# Tuning a minibinder against a type III secretion system protein

The surface covered by this binder was mostly β-sheet, with an exposed strand edge along one side and a helix beside it. Leucine and aromatic side chains lay across the sheet, interspersed with arginines and a glutamate, and loops bearing serines lined the rim. It belonged to a type III secretion system protein from Enterobacterales.

Target sequence: MDMDLVVVRNLQLFFRFAELPYTEVKPCMEWRIGQRAVFVEVHQQRILLTTGRLNPQANLEELRTLQQRWRLERFYGIPQRIYLLSTGIMVSCSPHTASGAEFWYQIYKQQYALLKTLEGEWS

The starting design, a 73-residue minibinder: NKAELSFNYKPTTPEEEIEDLEDIAFLIPALRPRDPDDADDIAEQFKEYLRETIEESDSEDVVALAEEILAEL

Predicted structure:
């Protein structure tokens, strides 16, 4: 299935805004930068945008903390799914199909900011 | 070290709930290639959530979607 050229162009812009290393656009893309993981998956012209904090010692207390700190309005009305994996904690969402790179970047920044609160107080 | 998904978002309309269910159903297959055992743990938690939704929701559309997703998990 060929990806819509508008989606491809927005993904390329998003990589530049987020300062992610270049990759060719494909249905599943992954970056690991230190303890930060970023996943972008594309299905039927929608993206699934995930930012993770890699830590095999992450625990349920940390998950509960992020659940309490999470606010819908800080993510521009886009619900975030927060989950604990064996590799760390992830924050995922699927922005609406009319959205583009700048909106995805704003969400990405908030996902990362939320995860960073585990390292200290969220100002 | 079991995987866990947060279900702390509370949709207020059937349309929001449908979108929420679709988003979570999208997440699980995306996770499975990367973390198959973790994805199975999360899928079991989602199945329980879907069963509660089927039992408790007043919306035919929400129930129908929840039943469809549950059958595919």
């Amino acid at each position: 299935m060929d990806m819509d050229l508008v989606v491809v162009r927005n993904l390329q812009l998003f990589f530049r805004f987020a300062e992610l290393p270049y990759t060719e656009v494909k249905p599943c893309m992954e970056w690991r930068i230190g303890q930060r993981a970023v996943f972008v998956e594309v299905h039927q012209q929608r993206i699934l945008l995930t930012t993770g904090r890699l830590n095999p010692q992450a625990n349920l207390e940390e998950l509960r903390t992020l659940q309490q700190r999470w606010r819908l309005e800080r993510f521009y009305g886009i619900p975030q799914r927060i989950y604990l994996l064996s590799t760390g904690i992830m924050v995922s969402c699927s922005p609406h199909t009319a959205s583009g790179a700048e909106f995805w970047y704003q969400i990405y920044k908030q996902q990362y900011a939320l995860l960073k609160t585990l390292e200290g107080e969220w100002s | 070290n079991k995987a866990e998904l947060s279900f702390n978002y509370k949709p207020t309309t059937p349309e929001e709930e449908i979108e929420d269910l679709e988003d979570i159903a999208f997440l699980i297959p995306a996770l499975r290639p990367r973390d198959p055992d973790d994805a199975d743990d999360i899928a079991e938690q989602f199945k329980e959530y879907l069963r509660e939704t089927i039992e408790e929701s007043d919306s035919e559309d929400v129930v129908a979607l929840a039943e469809e997703i549950l059958a595919e998990l």

The binder's short strand paired with the target's edge strand through backbone hydrogen bonds to target I82 and L84. Its first helix crossed the sheet over target R81 and Y83, and its second helix reached the loop at target S86.

Nothing here was measured at the bench; all structures and effects on binding were computed. A script chose the substitutions, and each variant was built on and compared with the best design so far, called the working design.

1. S6->E + R34->E was flagged for a large loss of predicted affinity. On the binder's first helix, R34 had rested against target F39 and formed a salt bridge with target E41. Glutamate gave up both contacts and sat near the like charge of target E30, though it found a salt bridge with target R32. On the strand, E6 kept the backbone bond to target I82 but lost serine's hydrogen bond to target Q67. The charge reversal looked the likelier cause, but the two effects were not separated.

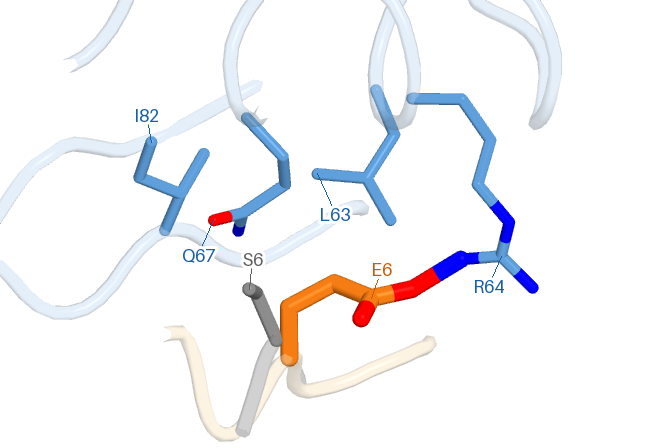
S6->E beside target L63, R64, Q67 and I82, with the old side chain gray, the new one orange and target residues blue. Dashes in these pictures mark polar contacts in a single prediction; some don't hold up in repeat predictions, and the text doesn't count them.

2. With I24->F + L31->F, modelled binding was diminished. Both sites were on the first helix, where position 24 touched target R81 before and after. L31 had leaned on target Y83, and the phenylalanine also reached target L48, T50, L85 and M90. Its neighbours made some new contacts, but binder F26, L27 and R34 lost their hold on target L48, Y83 and F39, respectively. The added bulk may have disturbed the seating of the helix.

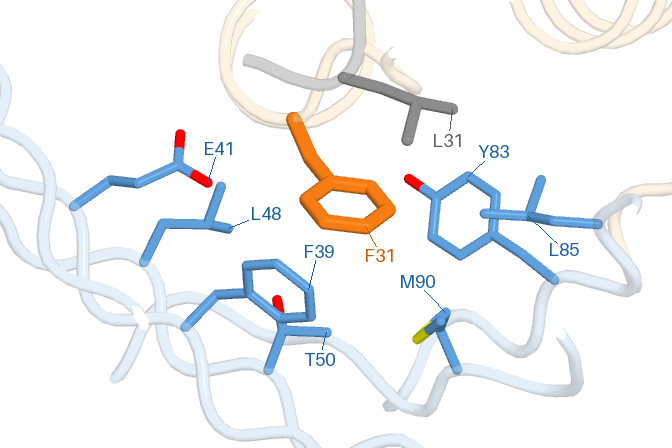
L31->F among target residues including L48, T50, Y83, L85 and M90.

3. The D20->E + D38->Q change seemed to do little to predicted binding. On the first helix, E20 still touched target R81 but lacked aspartate's salt bridge. On the second, Q38 stayed against target L85 and S86 and kept the hydrogen bonds to that serine's side chain and backbone. This suggested that a neutral amide could do the job of the acid there.

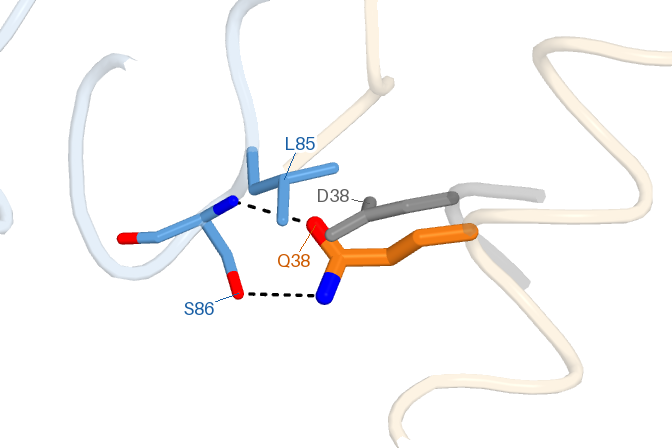
D38->Q next to target L85 and S86.

4. E4->Q + S6->G registered as roughly neutral for predicted affinity. Binder Q4 lay against target L60 and L63 as glutamate had. Glycine surrendered the contacts with target Q67, while binder N8 picked up target Q80 and I82. Both substituted residues kept their backbone bonds to the target's edge strand, which may explain the tolerance, since strand pairing uses main-chain atoms.

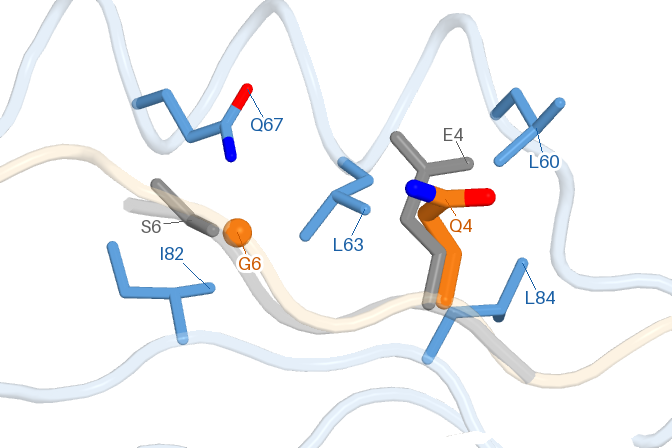
E4->Q + S6->G with target L60, L63, Q67, I82 and L84.

5. With E4->K + D23->E, computed binding was enhanced, and this became the working design. K4 retained the contacts with target L60 and L63 and the backbone bond to target L84; lysine's long hydrocarbon stem plausibly suited those leucines. On the first helix, D23 had bridged target R46 and R81. The longer E23 kept the latter, reached target L48, C93 and S94, and hydrogen-bonded to that serine's backbone, while binder E19 took over target R46. Either substitution could have supplied the gain.

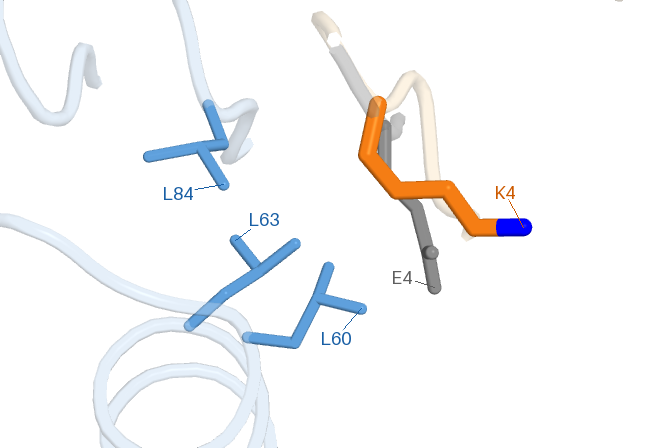
E4->K alongside target L60, L63 and L84.

6. The S6->W + A30->N change appeared to hurt predicted binding. Tryptophan spread over target L63, R64 and Q67 but dropped serine's hydrogen bond to the glutamine. On the first helix, N30 touched target E41 just as alanine had. A large ring may have fitted poorly beside the target's helix, although the contacts offered no firm explanation.

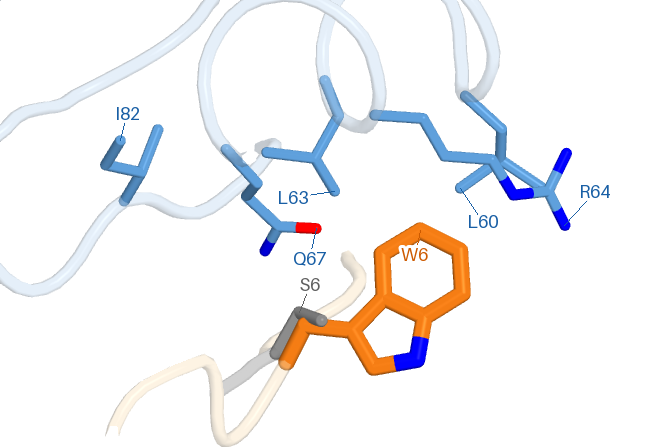
S6->W near target L60, L63, R64, Q67 and I82.

7. P29->L + D40->E was flagged for a gain in predicted affinity, and both substitutions were carried forward. Neither position made lasting contact with the target, before or after. Elsewhere, binder F26 gained target V42 and binder L27 lost target L48, which hardly explained the result. Proline lacks the backbone NH that helices use for hydrogen bonding, so replacing it may have steadied the first helix. Glutamate also favors helices more than aspartate does, and could have helped the second.

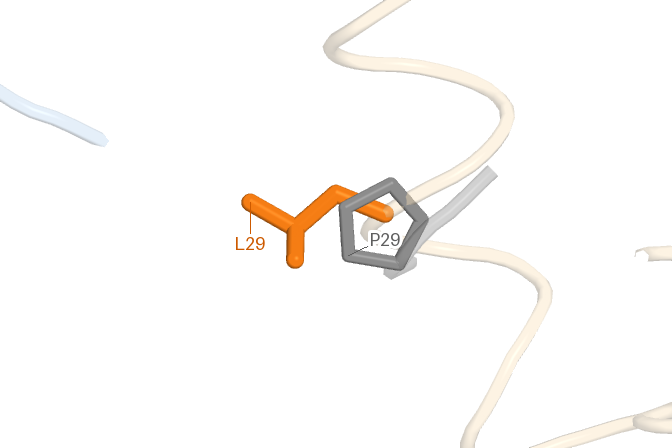
P29->L on the binder, with no target residue near enough to draw.

8. With E23->Y + D38->N, modelled binding was sharply diminished. In the working design, E23 lay against target C93 and S94. Tyrosine added target L48, R81 and S92, and exchanged the hydrogen bond to the backbone of target S94 for bonds to the backbones of target R81 and S92. N38 still touched target L85 and bonded to the side chain of target S86, but lost that serine's backbone. A looser hold on this loop, or the strain of accommodating tyrosine, may have outweighed the new contacts.

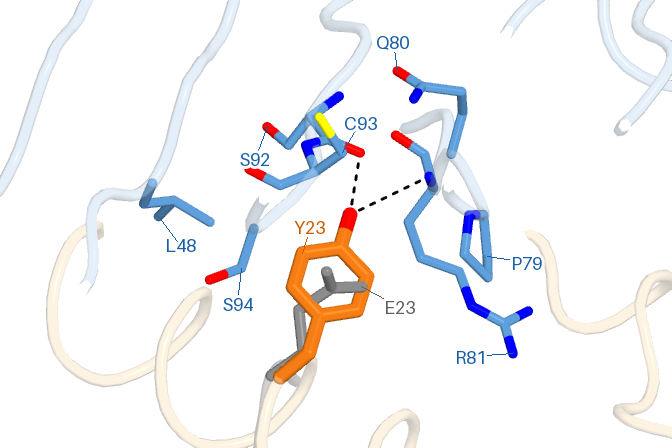
E23->Y amid target residues including L48, R81, S92, C93 and S94.

9. The D38->K + I42->L change seemed to hurt predicted binding badly. Lysine remained against target L85 and S86 but made neither of aspartate's hydrogen bonds, as might be expected of a side chain that cannot accept them. Position 42, also on the second helix, only grazed the target in either form. Binder K4 lost its backbone bond to target L84 as well, hinting that the disturbance extended to the strand pairing.

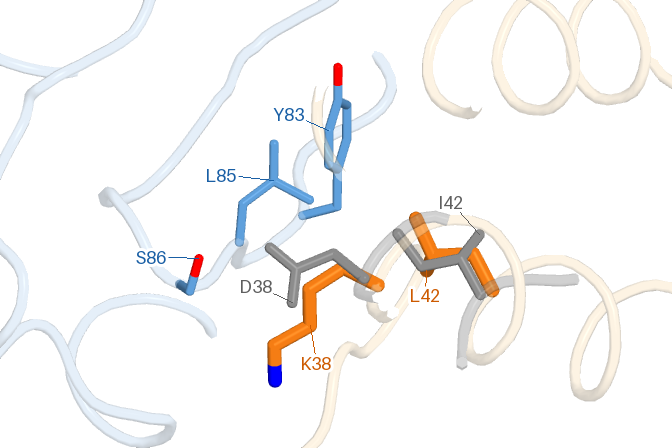
D38->K + I42->L facing target Y83, L85 and S86.

10. A30->K + L31->Y came out as a large loss in computed affinity. Position 30 moved from target E41 to H43. L31 had covered target Y83 and L85, whereas tyrosine turned to target F39, E41 and L48, and binder F26 lost contact with target E41 and V42. As in variant 2, an aromatic at 31 accompanied a decline, suggesting that leucine fitted better, though each ring arrived with a second substitution.

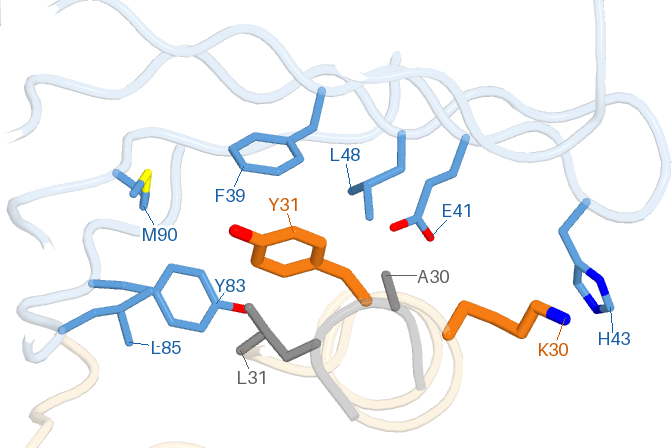
A30->K + L31->Y with target residues including F39, E41, H43, L48, Y83 and L85.

11. With N1->S + S6->K, predicted binding was essentially preserved. The binder's first residue went from brushing target S86 to having no consistent partner. K6 left target Q67 and sat near target R64, a like charge. Any repulsion seemed to cost little, perhaps because both flexible side chains could turn toward water.

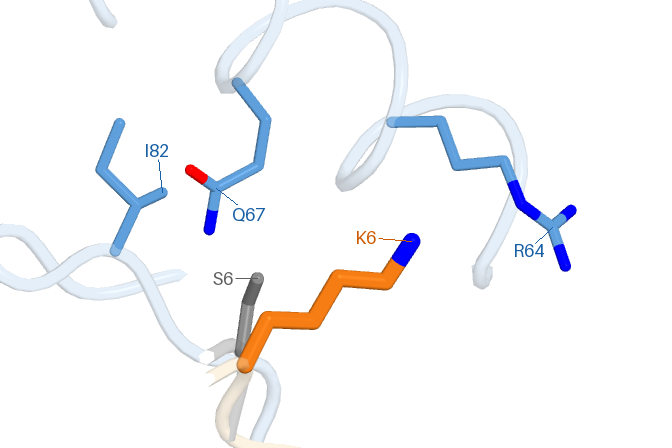
S6->K close to target R64, Q67 and I82.

12. The K4->R + L27->W change appeared to weaken modelled binding. Arginine kept target L60 and the backbone bond to target L84 but lost target L63. On the first helix, L27 had sat on target R81 and Y83; tryptophan covered target L48, Y83, L85 and S92 and hydrogen-bonded to target T50 and S92. However, binder E23 lost its bond to target S94, and binder L31 came off target Y83. The ring may have won its contacts at its neighbours' expense.

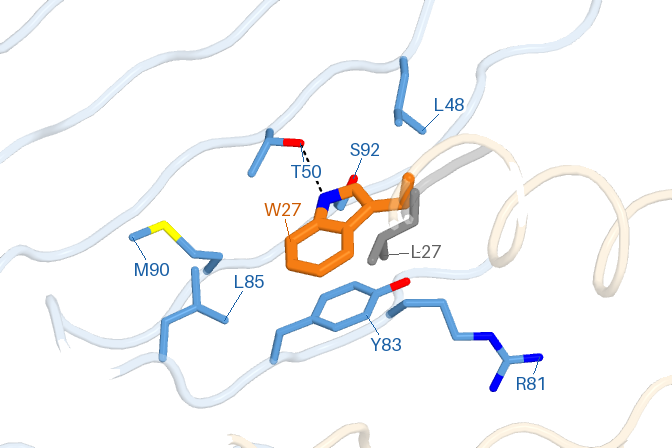
L27->W among target residues including L48, T50, R81, Y83, L85 and S92.

13. A3->F + D37->S was flagged for a loss of predicted affinity. Just ahead of the binder's strand, A3 had tucked against target L85. Phenylalanine found no stable contact, and the adjacent K4 slipped off target L60 and L63. Position 37, on the second helix, had no regular partner in either form, so the simplest inference was that the ring did not fit alanine's niche.

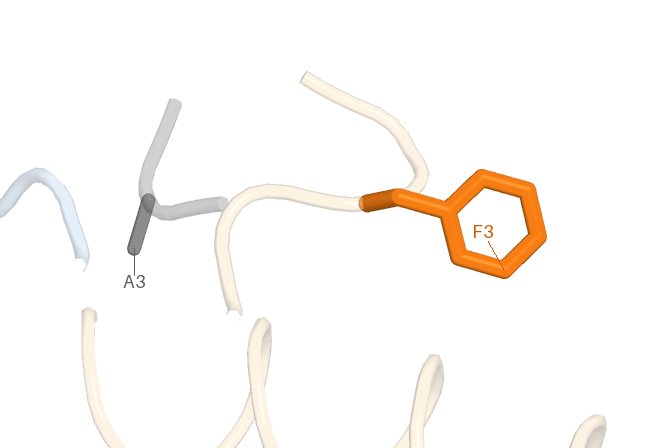
A3->F, with the old binder laid onto the new pose and no target residue near enough to draw.

14. With A3->M + D35->W, computed binding was greatly diminished. Methionine also left target L85, merely skimming target L60 and L63. In the loop between the binder's helices, D35 had hardly met the target, while tryptophan settled on target F39, L85 and M90. Binder E23 lost target C93 and its bond to target S94, pairing with target R46 instead. Either larger residue could have nudged the binder out of place.

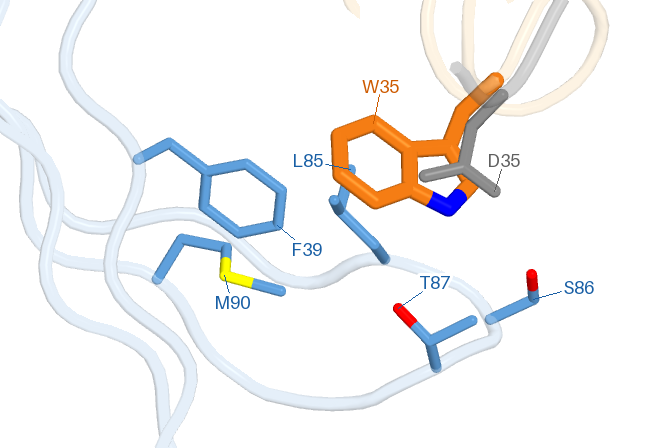
D35->W beside target F39, L85, S86, T87 and M90.

15. The N1->Q + E23->Q change seemed to make little difference to predicted binding. Q1 came to rest on target L84. Q23 lost target C93 but kept the contact and hydrogen bond with target S94. Glutamine has the same reach as glutamate, so the result suggested that the charge of E23 was contributing little in this working design.

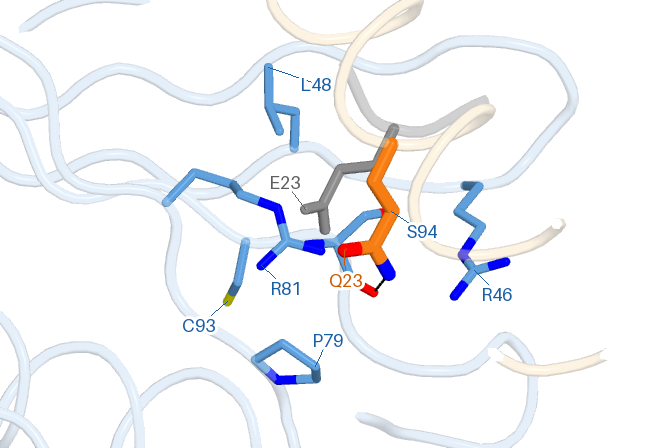
E23->Q with target R46, L48, P79, R81, C93 and S94.

16. N1->M + D38->F registered as a steep drop in expected affinity. M1 made only glancing contact with target L60. F38 lay against target Y83, L84 and L85 but had no polar group to bond with target S86, and binder K4 and E23 shed contacts too. Together with variants 3, 8 and 9, this pointed to the hydrogen bonds at position 38 mattering more than hydrophobic coverage.

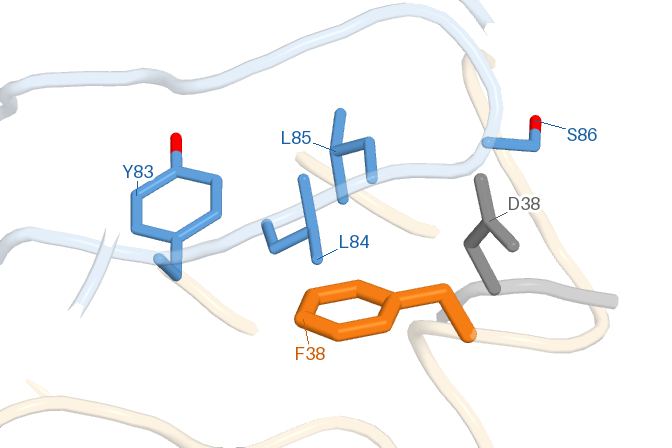
D38->F against target Y83, L84, L85 and S86.

17. With S6->E + D20->Y, modelled binding was about preserved. E6 traded target Q67 for a salt bridge with target R64, while Y20 replaced the salt bridge to target R81 with simple packing. A gain and a loss may have cancelled, or neither mattered much. The tolerance of E6 here cast further suspicion on R34->E in variant 1, although the backgrounds differed.

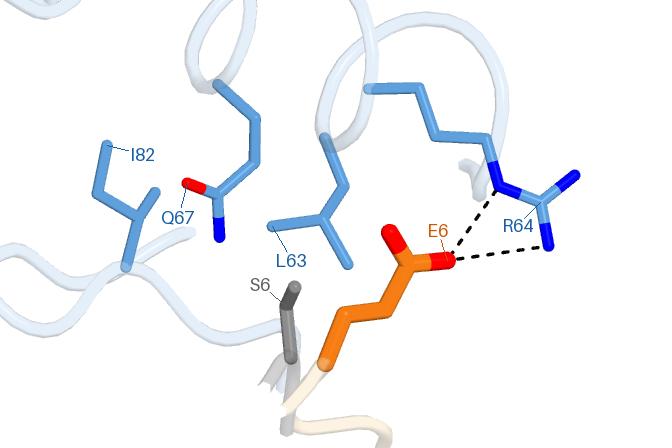
S6->E shown with target L63, R64, Q67 and I82.

18. The S6->A + E23->D change appeared to help predicted binding, and it became the working design. By this stage S6 touched only target Q67; alanine added target L63 and restored the backbone bond to target I82. Back at its starting identity, D23 gave up target C93 and S94 and formed salt bridges with both target R46 and R81. A methyl group beside a leucine and a short acid between arginines both made chemical sense, but neither was tested alone.

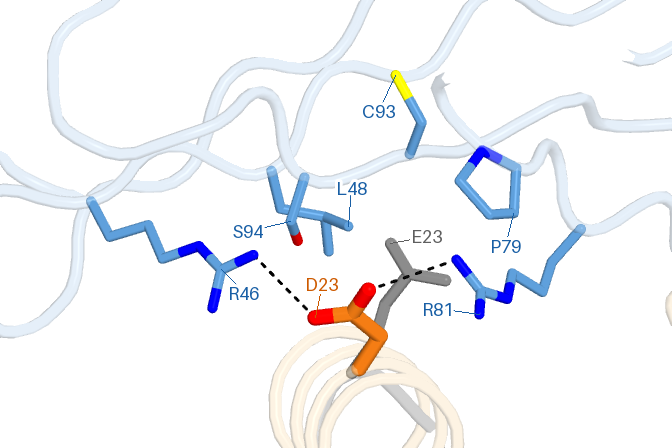
E23->D with target R46, L48, P79, R81, C93 and S94.

Variant 18 was the best design overall, predicted to be far better than the start and with a confidently modelled interface. It carried E4->K + S6->A + P29->L + D40->E, position 23 having returned to aspartate.

Final sequence: NKAKLAFNYKPTTPEEEIEDLEDIAFLILALRPRDPDDAEDIAEQFKEYLRETIEESDSEDVVALAEEILAEL

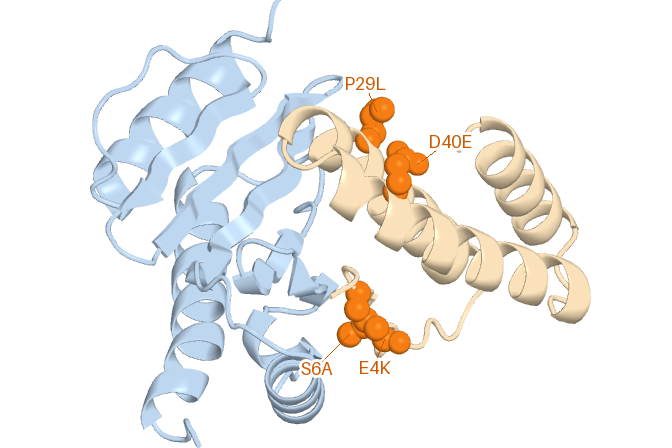
The final complex, with the target pale blue, the binder pale orange and the side chains that differ from the start as orange spheres.

The predictions favored a binder that paired its strand with target I82 and L84 and placed polar groups precisely around the sheet. The clearest pattern was at binder position 38, where aspartate or glutamine bonded to both the side chain and backbone of target S86; every variant that lost the backbone bond fared far worse. The best design also offered aspartates at 20 and 23 to the target's arginines, and arginine at 34 to target F39 and E41. Position 20 appeared able to do without its salt bridge.

Between these anchors, the predictions favored modest nonpolar side chains: alanine at binder positions 3 and 30, and leucine at 27 and 31 over target Y83. Binder F26, never varied, covered target H43, I47 and L48. The strand did best with lysine at 4 and alanine at 6, though position 6 was fairly forgiving, and helix-friendly residues at 29 and 40 seemed useful without contacting the target.

Because substitutions came in pairs, these single-position lessons remained inferences. The changes to avoid appeared to be reversing the charge at 34, breaking the hydrogen bonds at 38, and adding bulk at 3, 23, 27, 31 or 35. Large aromatic rings often touched more of this target while the design's predicted binding fell.